# Designing a minibinder for a Sulfolobus DUF6293 protein

The target is a DUF6293 domain-containing protein from the archaeon Sulfolobus, shown here as what may be a single domain. The binding site spans several helices and their neighbouring loops, and the binder is an 85-residue minibinder.

Target sequence: MEKMLEDRYIKEDFWLSGAAKYLISLYRLGGESNARKLIDYMSEHYGTSHTSFYSLTPVLKEKGYIEVIEDGRKKIVKLTDKGKKIAEKLSQFADEL

Starting binder: MKSKIIEAAEILSEIYPEGDDKKNPKEVKEEAQEALEEKGIEVSSDDLSKEEAEKLVDKAEKMDDKKLFQRVAQYLALVYAGLNQ

Co-folded model of the target and the binder:
């Protein structure tokens, strides 16, 4: 049972990179999400670690795919227009396939 | 009209590989080769040039096969990113 679940996650990782999973997850959450909700979503659907999430965030921000808005103790992650276009295509590929 | 496999590979190569979810390049290559060979498409065991990989895309896209699409797109992404060993 547990081995079969691990095999399923391995197949998903084999197809999509961590950054692709990040952008798809944020897109499916409506294009904007607090960081905690996004981390939980990625962990549940892709098995993404908290370490991986925090390492990807600055890279995706630097490349212009996301914005990070800090309002006191809250951290909000939002797709840019560039990020939305890429996430739409990635989500389409994932759904078609 | 740009191929959907090429478009996917270009996007994936721009953001690939990242984080602790990094793919093993040799496993990616082997999975793509296996999927192509299942469809009767012979693939060299050596490193592919960009042009050679793109010829494989044309053949793969005509098969209209989901698994083949995924494997070839991921492999071409490695070739574009220079991660192909």
């Amino acid at each position: 049972m547990e081995k079969m679940l691990e095999d399923r996650y391995i197949k998903e990782d084999f197809w999509l990179s961590g950054a692709a999973k990040y952008l798809i997850s944020l897109y499916r959450l409506g294009g904007e999400s607090n960081a905690r909700k996004l981390i939980d979503y990625m962990s549940e659907h892709y098995g993404t670690s908290h370490t991986s999430f925090y390492s990807l965030t600055p890279v995706l921000k630097e490349k212009g795919y996301i914005e990070v808005i800090e309002d006191g103790r809250k951290k909000i992650v939002k797709l840019t227009d560039k990020g939305k276009k890429i996430a739409e295509k990635l989500s389409q590929f994932a759904d078609e396939l | 009209m740009k191929s959907k496999i090429i478009e996917a590979a270009e996007i994936l190569s721009e953001i690939y590989p990242e984080g602790d979810d990094k793919k093993n390049p040799k496993e990616v290559k082997e999975e793509a080769q296996e999927a192509l060979e299942e469809k009767g498409i012979e693939v060299s065991s050596d490193d592919l040039s960009k042009e050679e990989a793109e010829k494989l895309v044309d053949k793969a896209e005509k098969m209209d096969d989901k698994k083949l699409f995924q494997r070839v797109a991921q492999y071409l992404a490695l070739v574009y990113a220079g991660l192909n060993q």

All structures here are computed, so every binding effect is a prediction rather than a measurement.

Initially, the binder's first helix lies against target Y65, L90, F93 and E96, and its fourth meets target F14, W15 and L97. Each variant carries substitutions in the binder and is compared with the parent, the best design so far.

## I11G and E14N

Would the I11G, E14N variant bind the target more weakly than the parent, or more strongly?

Prediction: More weakly, most likely, and its pose is uncertain. In the parent, binder I11 rests against target K89, L90 and F93, while binder E14 hydrogen-bonds to target Y65. Glycine removes a hydrophobic side chain and may loosen the first helix, and asparagine shortens the reach to Y65. Either could contribute.

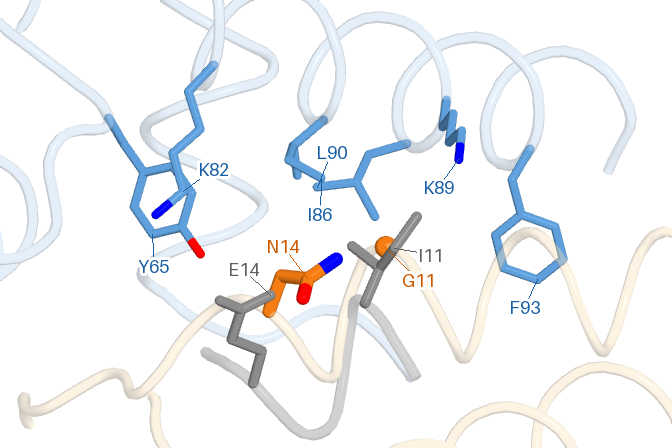
I11G and E14N near target Y65, K89, L90 and F93, with old side chains gray, new ones orange and target residues blue. Throughout, dashed lines are the polar contacts of just the one model drawn; the text counts only contacts that most of the models share.

## E18P and R71S

Up, down, or flat: binding after E18P and R71S?

Prediction: Flat. Binder E18, in a loop, only grazes the target, and R71, in the fourth helix, leans on target F14. Neither replacement keeps a lasting contact, though binder D20 gains a hydrogen bond to the target's G18 backbone. The original contacts appear dispensable, and the parent stays.

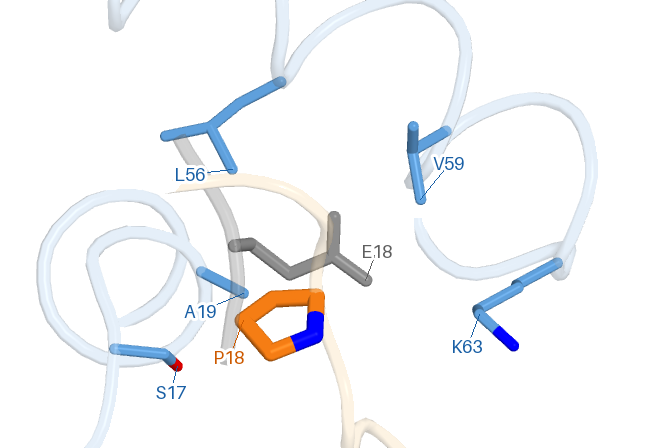
E18P beside target A19, L56, V59 and K63.

## K62A

How does K62A affect the binder's recognition of the target?

Prediction: Recognition improves. Position 62, in the third helix, has no lasting target contact as lysine or alanine. Binder Q70 settles onto target F14 while K23, E31 and Q74 stop packing there, which does not clearly explain the gain. Alanine may help indirectly by favoring the helix. This variant becomes the parent.

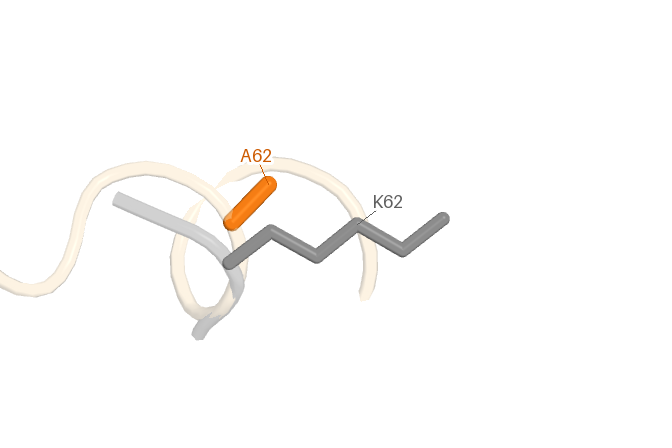
K62A, with the old binder overlaid on the new pose and no target residue near enough to draw.

## Y16F and E18Y

Would Y16F with E18Y weaken binding or strengthen it?

Prediction: Probably neither; binding is roughly equal. Binder Y16 only brushes target S17, and phenylalanine loses even that. Y18 skims target S17 and G18, apparently finding no place to bury its ring. Neither loop substitution is kept.

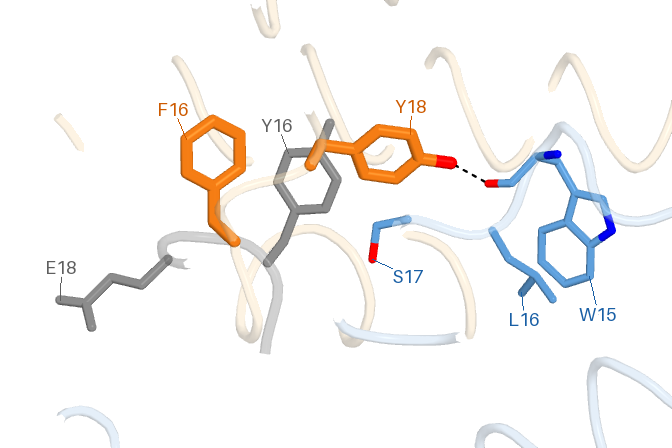
Y16F and E18Y near target W15, L16 and S17, with the old binder overlaid on the new pose.

## E7M and Q74F

Is binding up, down, or flat after E7M and Q74F?

Prediction: Down, with no reliable pose. In the parent, binder E7 lies against target F93, while Q74 touches target W15 and hydrogen-bonds to the target's F14 backbone. A phenylalanine side chain cannot make that bond, a plausible cost, though E7M may share responsibility.

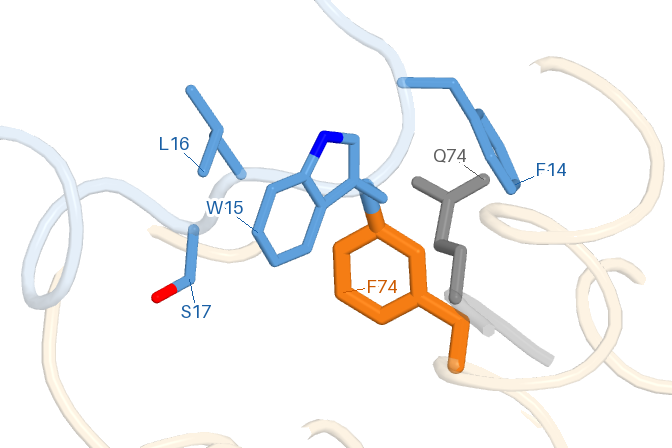
Q74F beside target F14, W15, L16 and S17.

## D20W

What does D20W do to recognition of the target?

Prediction: Recognition suffers. Binder D20 has no persistent target contact in this parent, and tryptophan only brushes target W15 and S17. The contacts leave the loss unexplained, though a large ring left exposed on a loop would offer little benefit.

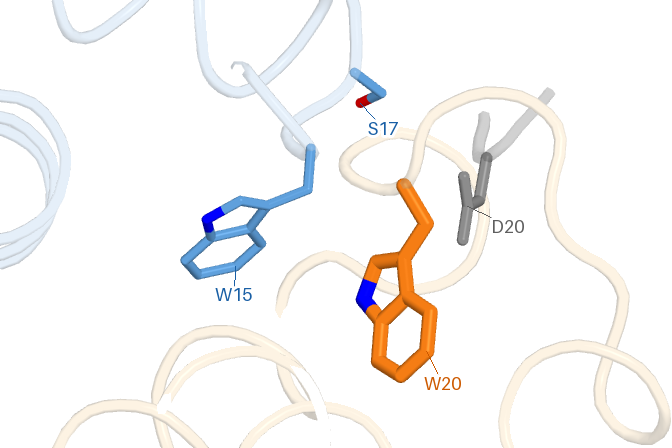
D20W near target W15 and S17, with the old binder overlaid on the new pose.

## K4N and E7D

Would the K4N, E7D variant bind more weakly or more strongly?

Prediction: Much more weakly, most likely, and the model cannot place it with confidence. In the parent, binder K4 forms a salt bridge with target E96, and E7 rests on target F93. Asparagine lacks the positive charge, aspartate has less reach, and both suit a helix less well. Their effects cannot be separated.

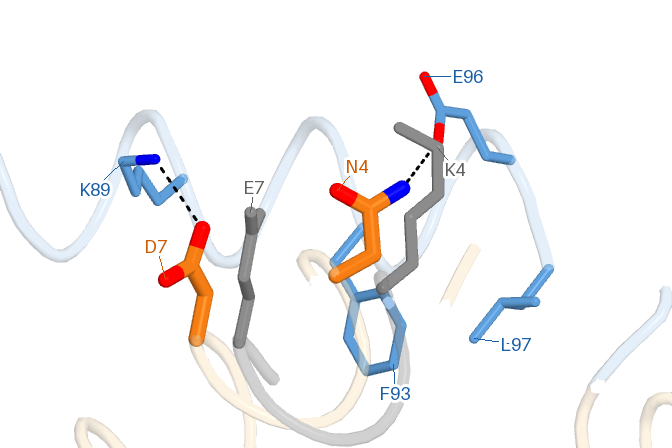
K4N and E7D near target K89, F93, E96 and L97.

## E18D and K67R

Up, down, or flat: binding with E18D and K67R?

Prediction: Flat. Where binder E18 only skims the surface, D18 hydrogen-bonds to the backbone of target G18 and A19 and touches L56. Position 67, in the fourth helix, stays marginal near target I10 and F14. The new bonds may merely replace bonds to water. The parent is unchanged.

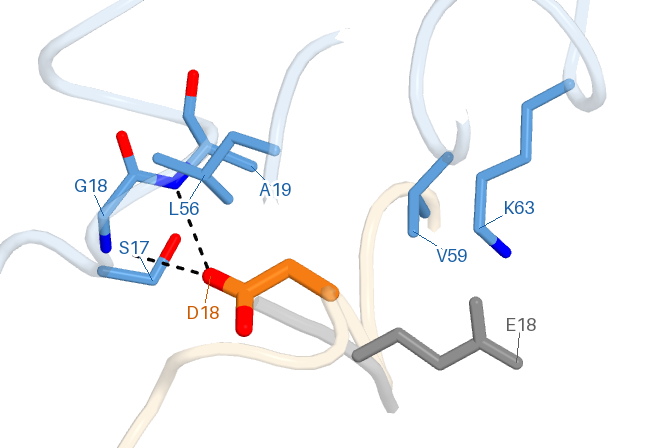
E18D among target G18, A19, L56, V59 and K63.

## K4R and I15V

How do K4R and I15V affect recognition?

Prediction: Recognition improves greatly. Binder R4 keeps the salt bridge to target E96 and also lies against F93, as suits arginine's broad, flat tip. Binder V15 retains target A20 and Y65, trades A19 and L23 for L90, and hydrogen-bonds through its backbone to target S17. Binder F69 also reaches target F93.

The smaller valine may let the first helix seat better, but neither substitution is tested alone. Both pass into the new parent.

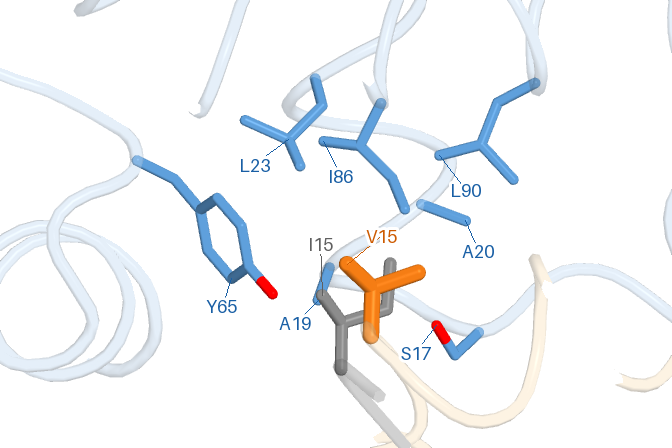
I15V among target S17, A19, A20, L23, Y65 and L90.

## D20V and Q70K

Would D20V with Q70K make binding weaker or stronger?

Prediction: Stronger, most likely. Binder position 20 touches target S52 before and after. K70 preserves glutamine's packing on target F14, W15 and L97 and its bond to the E12 backbone, then adds a salt bridge to E12 and a hydrogen bond to the L97 backbone. Lysine's long stem and charged tip seem suited to this mixed surface, although valine may also contribute. Both are carried forward.

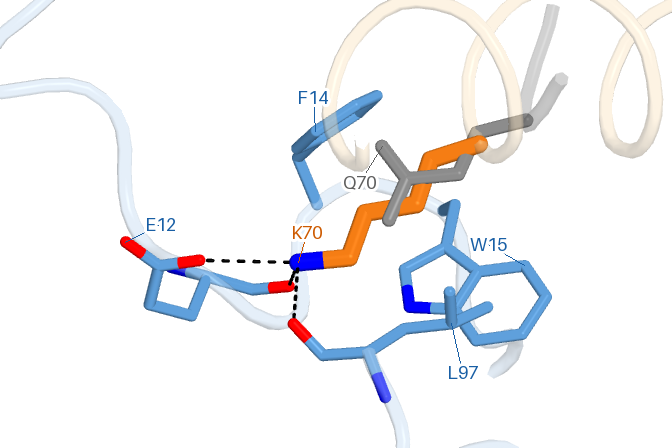
Q70K beside target E12, F14, W15 and L97.

## D21E and R71Y

Does binding go up, go down, or stay flat after D21E and R71Y?

Prediction: Down. In the binder's loop, E21 keeps aspartate's contact with target S17 and its bond to the G18 backbone. Y71, like arginine, rests on target F14. The hydrogen bond to that residue's backbone passes from binder Q74 to K23, so the tyrosine may disturb its neighbours, but this variant cannot establish the cause.

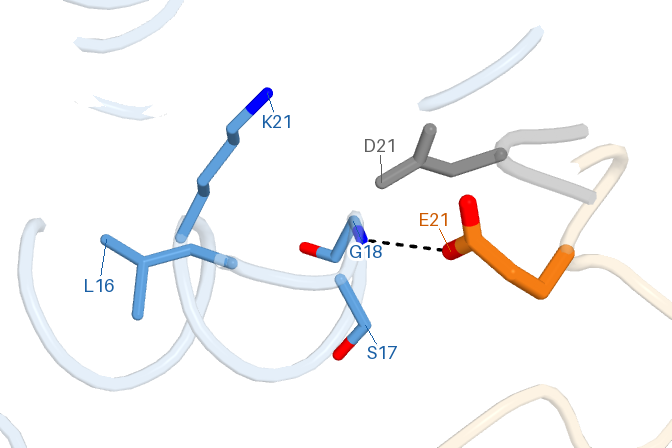
D21E near target L16, S17, G18 and K21.

## A8I and V28R

What happens to recognition with A8I and V28R?

Prediction: Recognition suffers badly. Binder I8 adds target L90 to alanine's contact with F93, but binder I11 and F69 both lose F93. The larger side chain may crowd them away. In the second helix, R28 only grazes target F14, where valine has no lasting contact, though it could also unsettle the binder's fold.

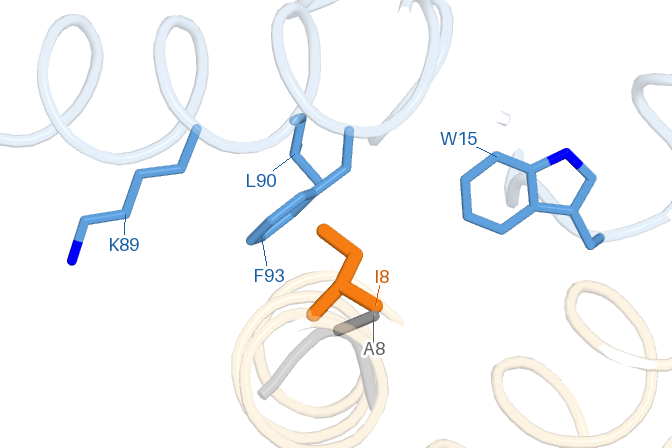
A8I beside target W15, K89, L90 and F93.

## F69I

Would the F69I variant bind more weakly than the parent, or more strongly?

Prediction: Far more weakly, most likely. Binder F69 lies against target F93 and L97, whereas isoleucine only brushes W15. The pose shifts, and binder V15 loses its backbone bond to target S17. Hydrophobicity alone seems insufficient here: the ring's reach and shape probably help position the whole binder.

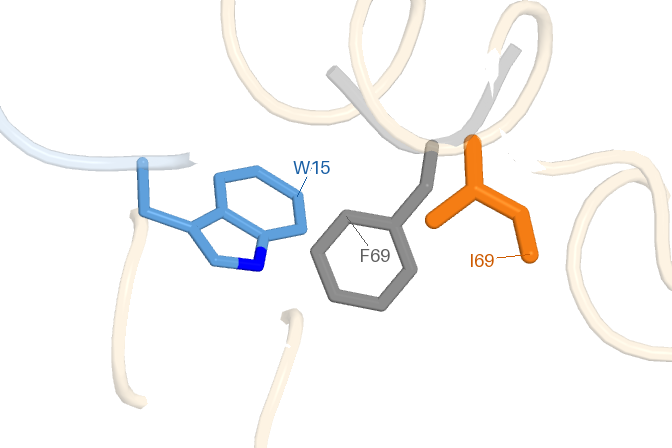
F69I near target W15, with the old binder overlaid on the new pose.

## D21E and A73L

Up, down, or flat: binding after D21E and A73L?

Prediction: Sharply down. Binder E21 leaves target S17 and G18 and only skims L56. L73 touches target W15 as alanine does, but binder Q74 loses W15, and R4 and F69 lose target F93. Leucine may be too bulky here, wedging the fourth helix away.

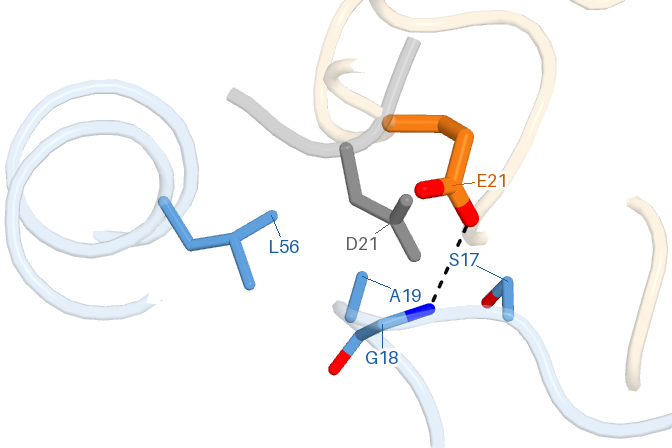
D21E near target S17, G18, A19 and L56, with the old binder overlaid on the new pose.

## D21E

How does D21E alone affect recognition?

Prediction: Recognition looks essentially the same, so the parent stays. Either acid touches target S17 and hydrogen-bonds to the G18 backbone. This suggests that the earlier losses with D21E arise from R71Y and A73L, alone or in combination with it.

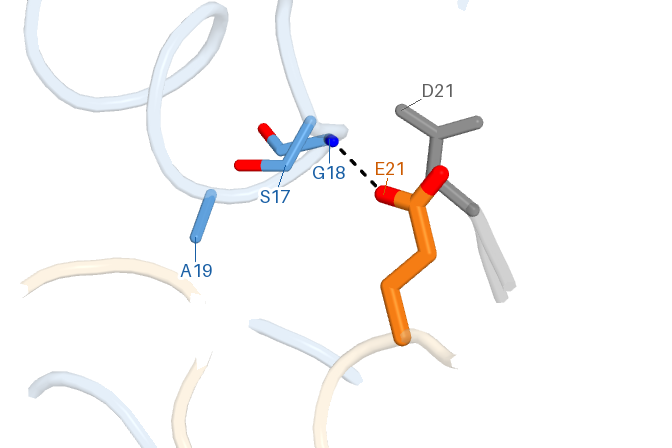
D21E beside target S17, G18 and A19, with the old binder overlaid on the new pose.

## K22P and Q74L

Would K22P with Q74L weaken binding or strengthen it?

Prediction: Weaken it greatly, most likely. Binder L74 packs against target F14 and W15 but cannot make glutamine's hydrogen bond to the F14 backbone, echoing Q74F. Position 22 has no lasting target contact, yet proline may reshape the loop, since neighbouring D21 loses its bond to target G18. Both could matter.

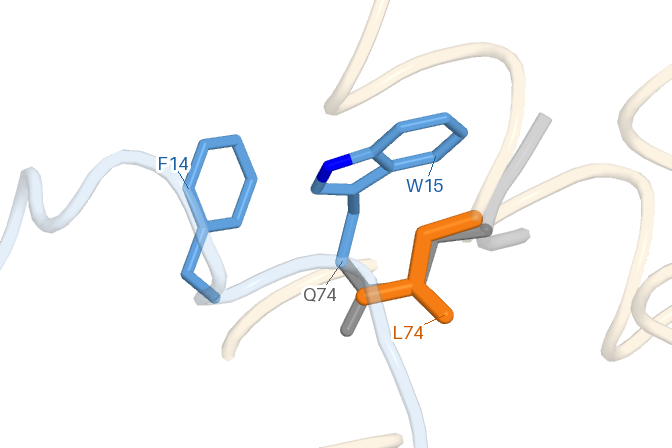
Q74L beside target F14 and W15.

## V15L and K70F

Is binding up, down, or flat with V15L and K70F?

Prediction: Far down. Binder L15 reaches target L23 and I86 but loses the backbone bond to S17. F70 keeps target W15 and L97 while giving up F14, the E12 salt bridge and lysine's hydrogen bonds. The pose shifts. Extra bulk at 15 and lost polar contacts at 70 are both plausible causes.

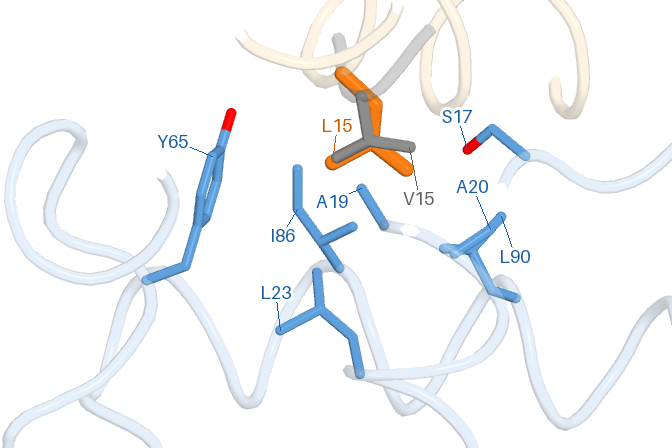
V15L among target S17, A20, L23, Y65 and I86.

## E7D and E14R

What do E7D and E14R do to recognition?

Prediction: Recognition suffers severely, and no dependable pose emerges. In the parent, binder E7 rests on target F93 and E14 on target I86. Aspartate shortens one side chain, while arginine reverses the other's charge near target lysines such as K89. E7D again accompanies a large loss, but is never tested alone.

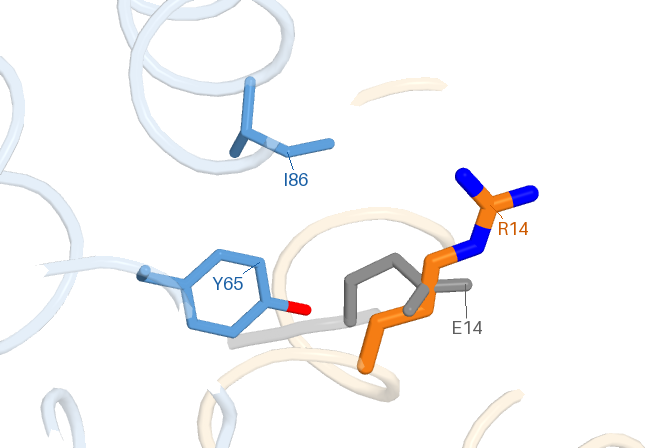
E14R near target Y65 and I86.

## The best design

The best design combines K4R, I15V, D20V, K62A and Q70K. It is predicted to bind far better than the starting binder, with a confidently modelled interface.

Final binder: MKSRIIEAAEILSEVYPEGVDKKNPKEVKEEAQEALEEKGIEVSSDDLSKEEAEKLVDKAEAMDDKKLFKRVAQYLALVYAGLNQ

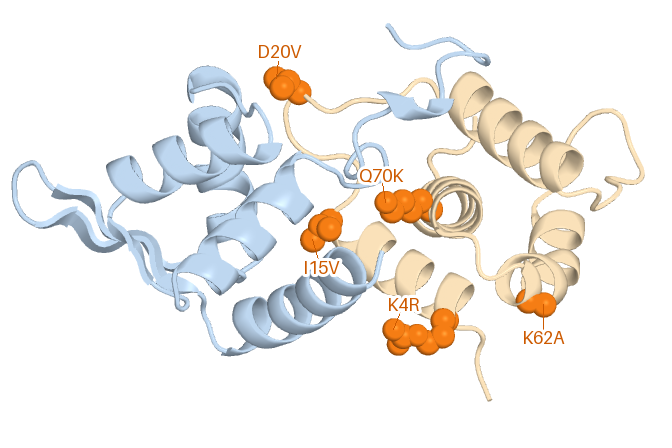
The final complex, with the target pale blue, the binder pale orange and side chains that differ from the start as orange spheres.

## What this target wants

The predictions favor close packing around target F93, supplied by binder R4, E7, A8, I11 and F69. The clearest evidence is for an aromatic ring at 69. Paired substitutions suggest a long, positive side chain at 4 to reach target E96, a small one at 8, a hydrophobic one at 11, and glutamates at 7 and 14. Compact valine appears to suit 15, against target A20 and Y65.

Along target E12, F14 and W15, the predictions favor lysine at binder position 70 for packing and charge pairing, alanine at 73, and glutamine at 74 to bond with the backbone. Alanine at 62 is favored despite lying outside the interface. The binder's loop is more tolerant, accepting varied residues at 18, valine at 20 and either acid at 21.

The models argue against extra bulk at 8, 15 and 73, tryptophan at 20, tyrosine at 71, and purely hydrophobic replacements at 70 and 74. A substitution that adds contacts of its own can still lower predicted binding, so its neighbours' contacts deserve equal attention.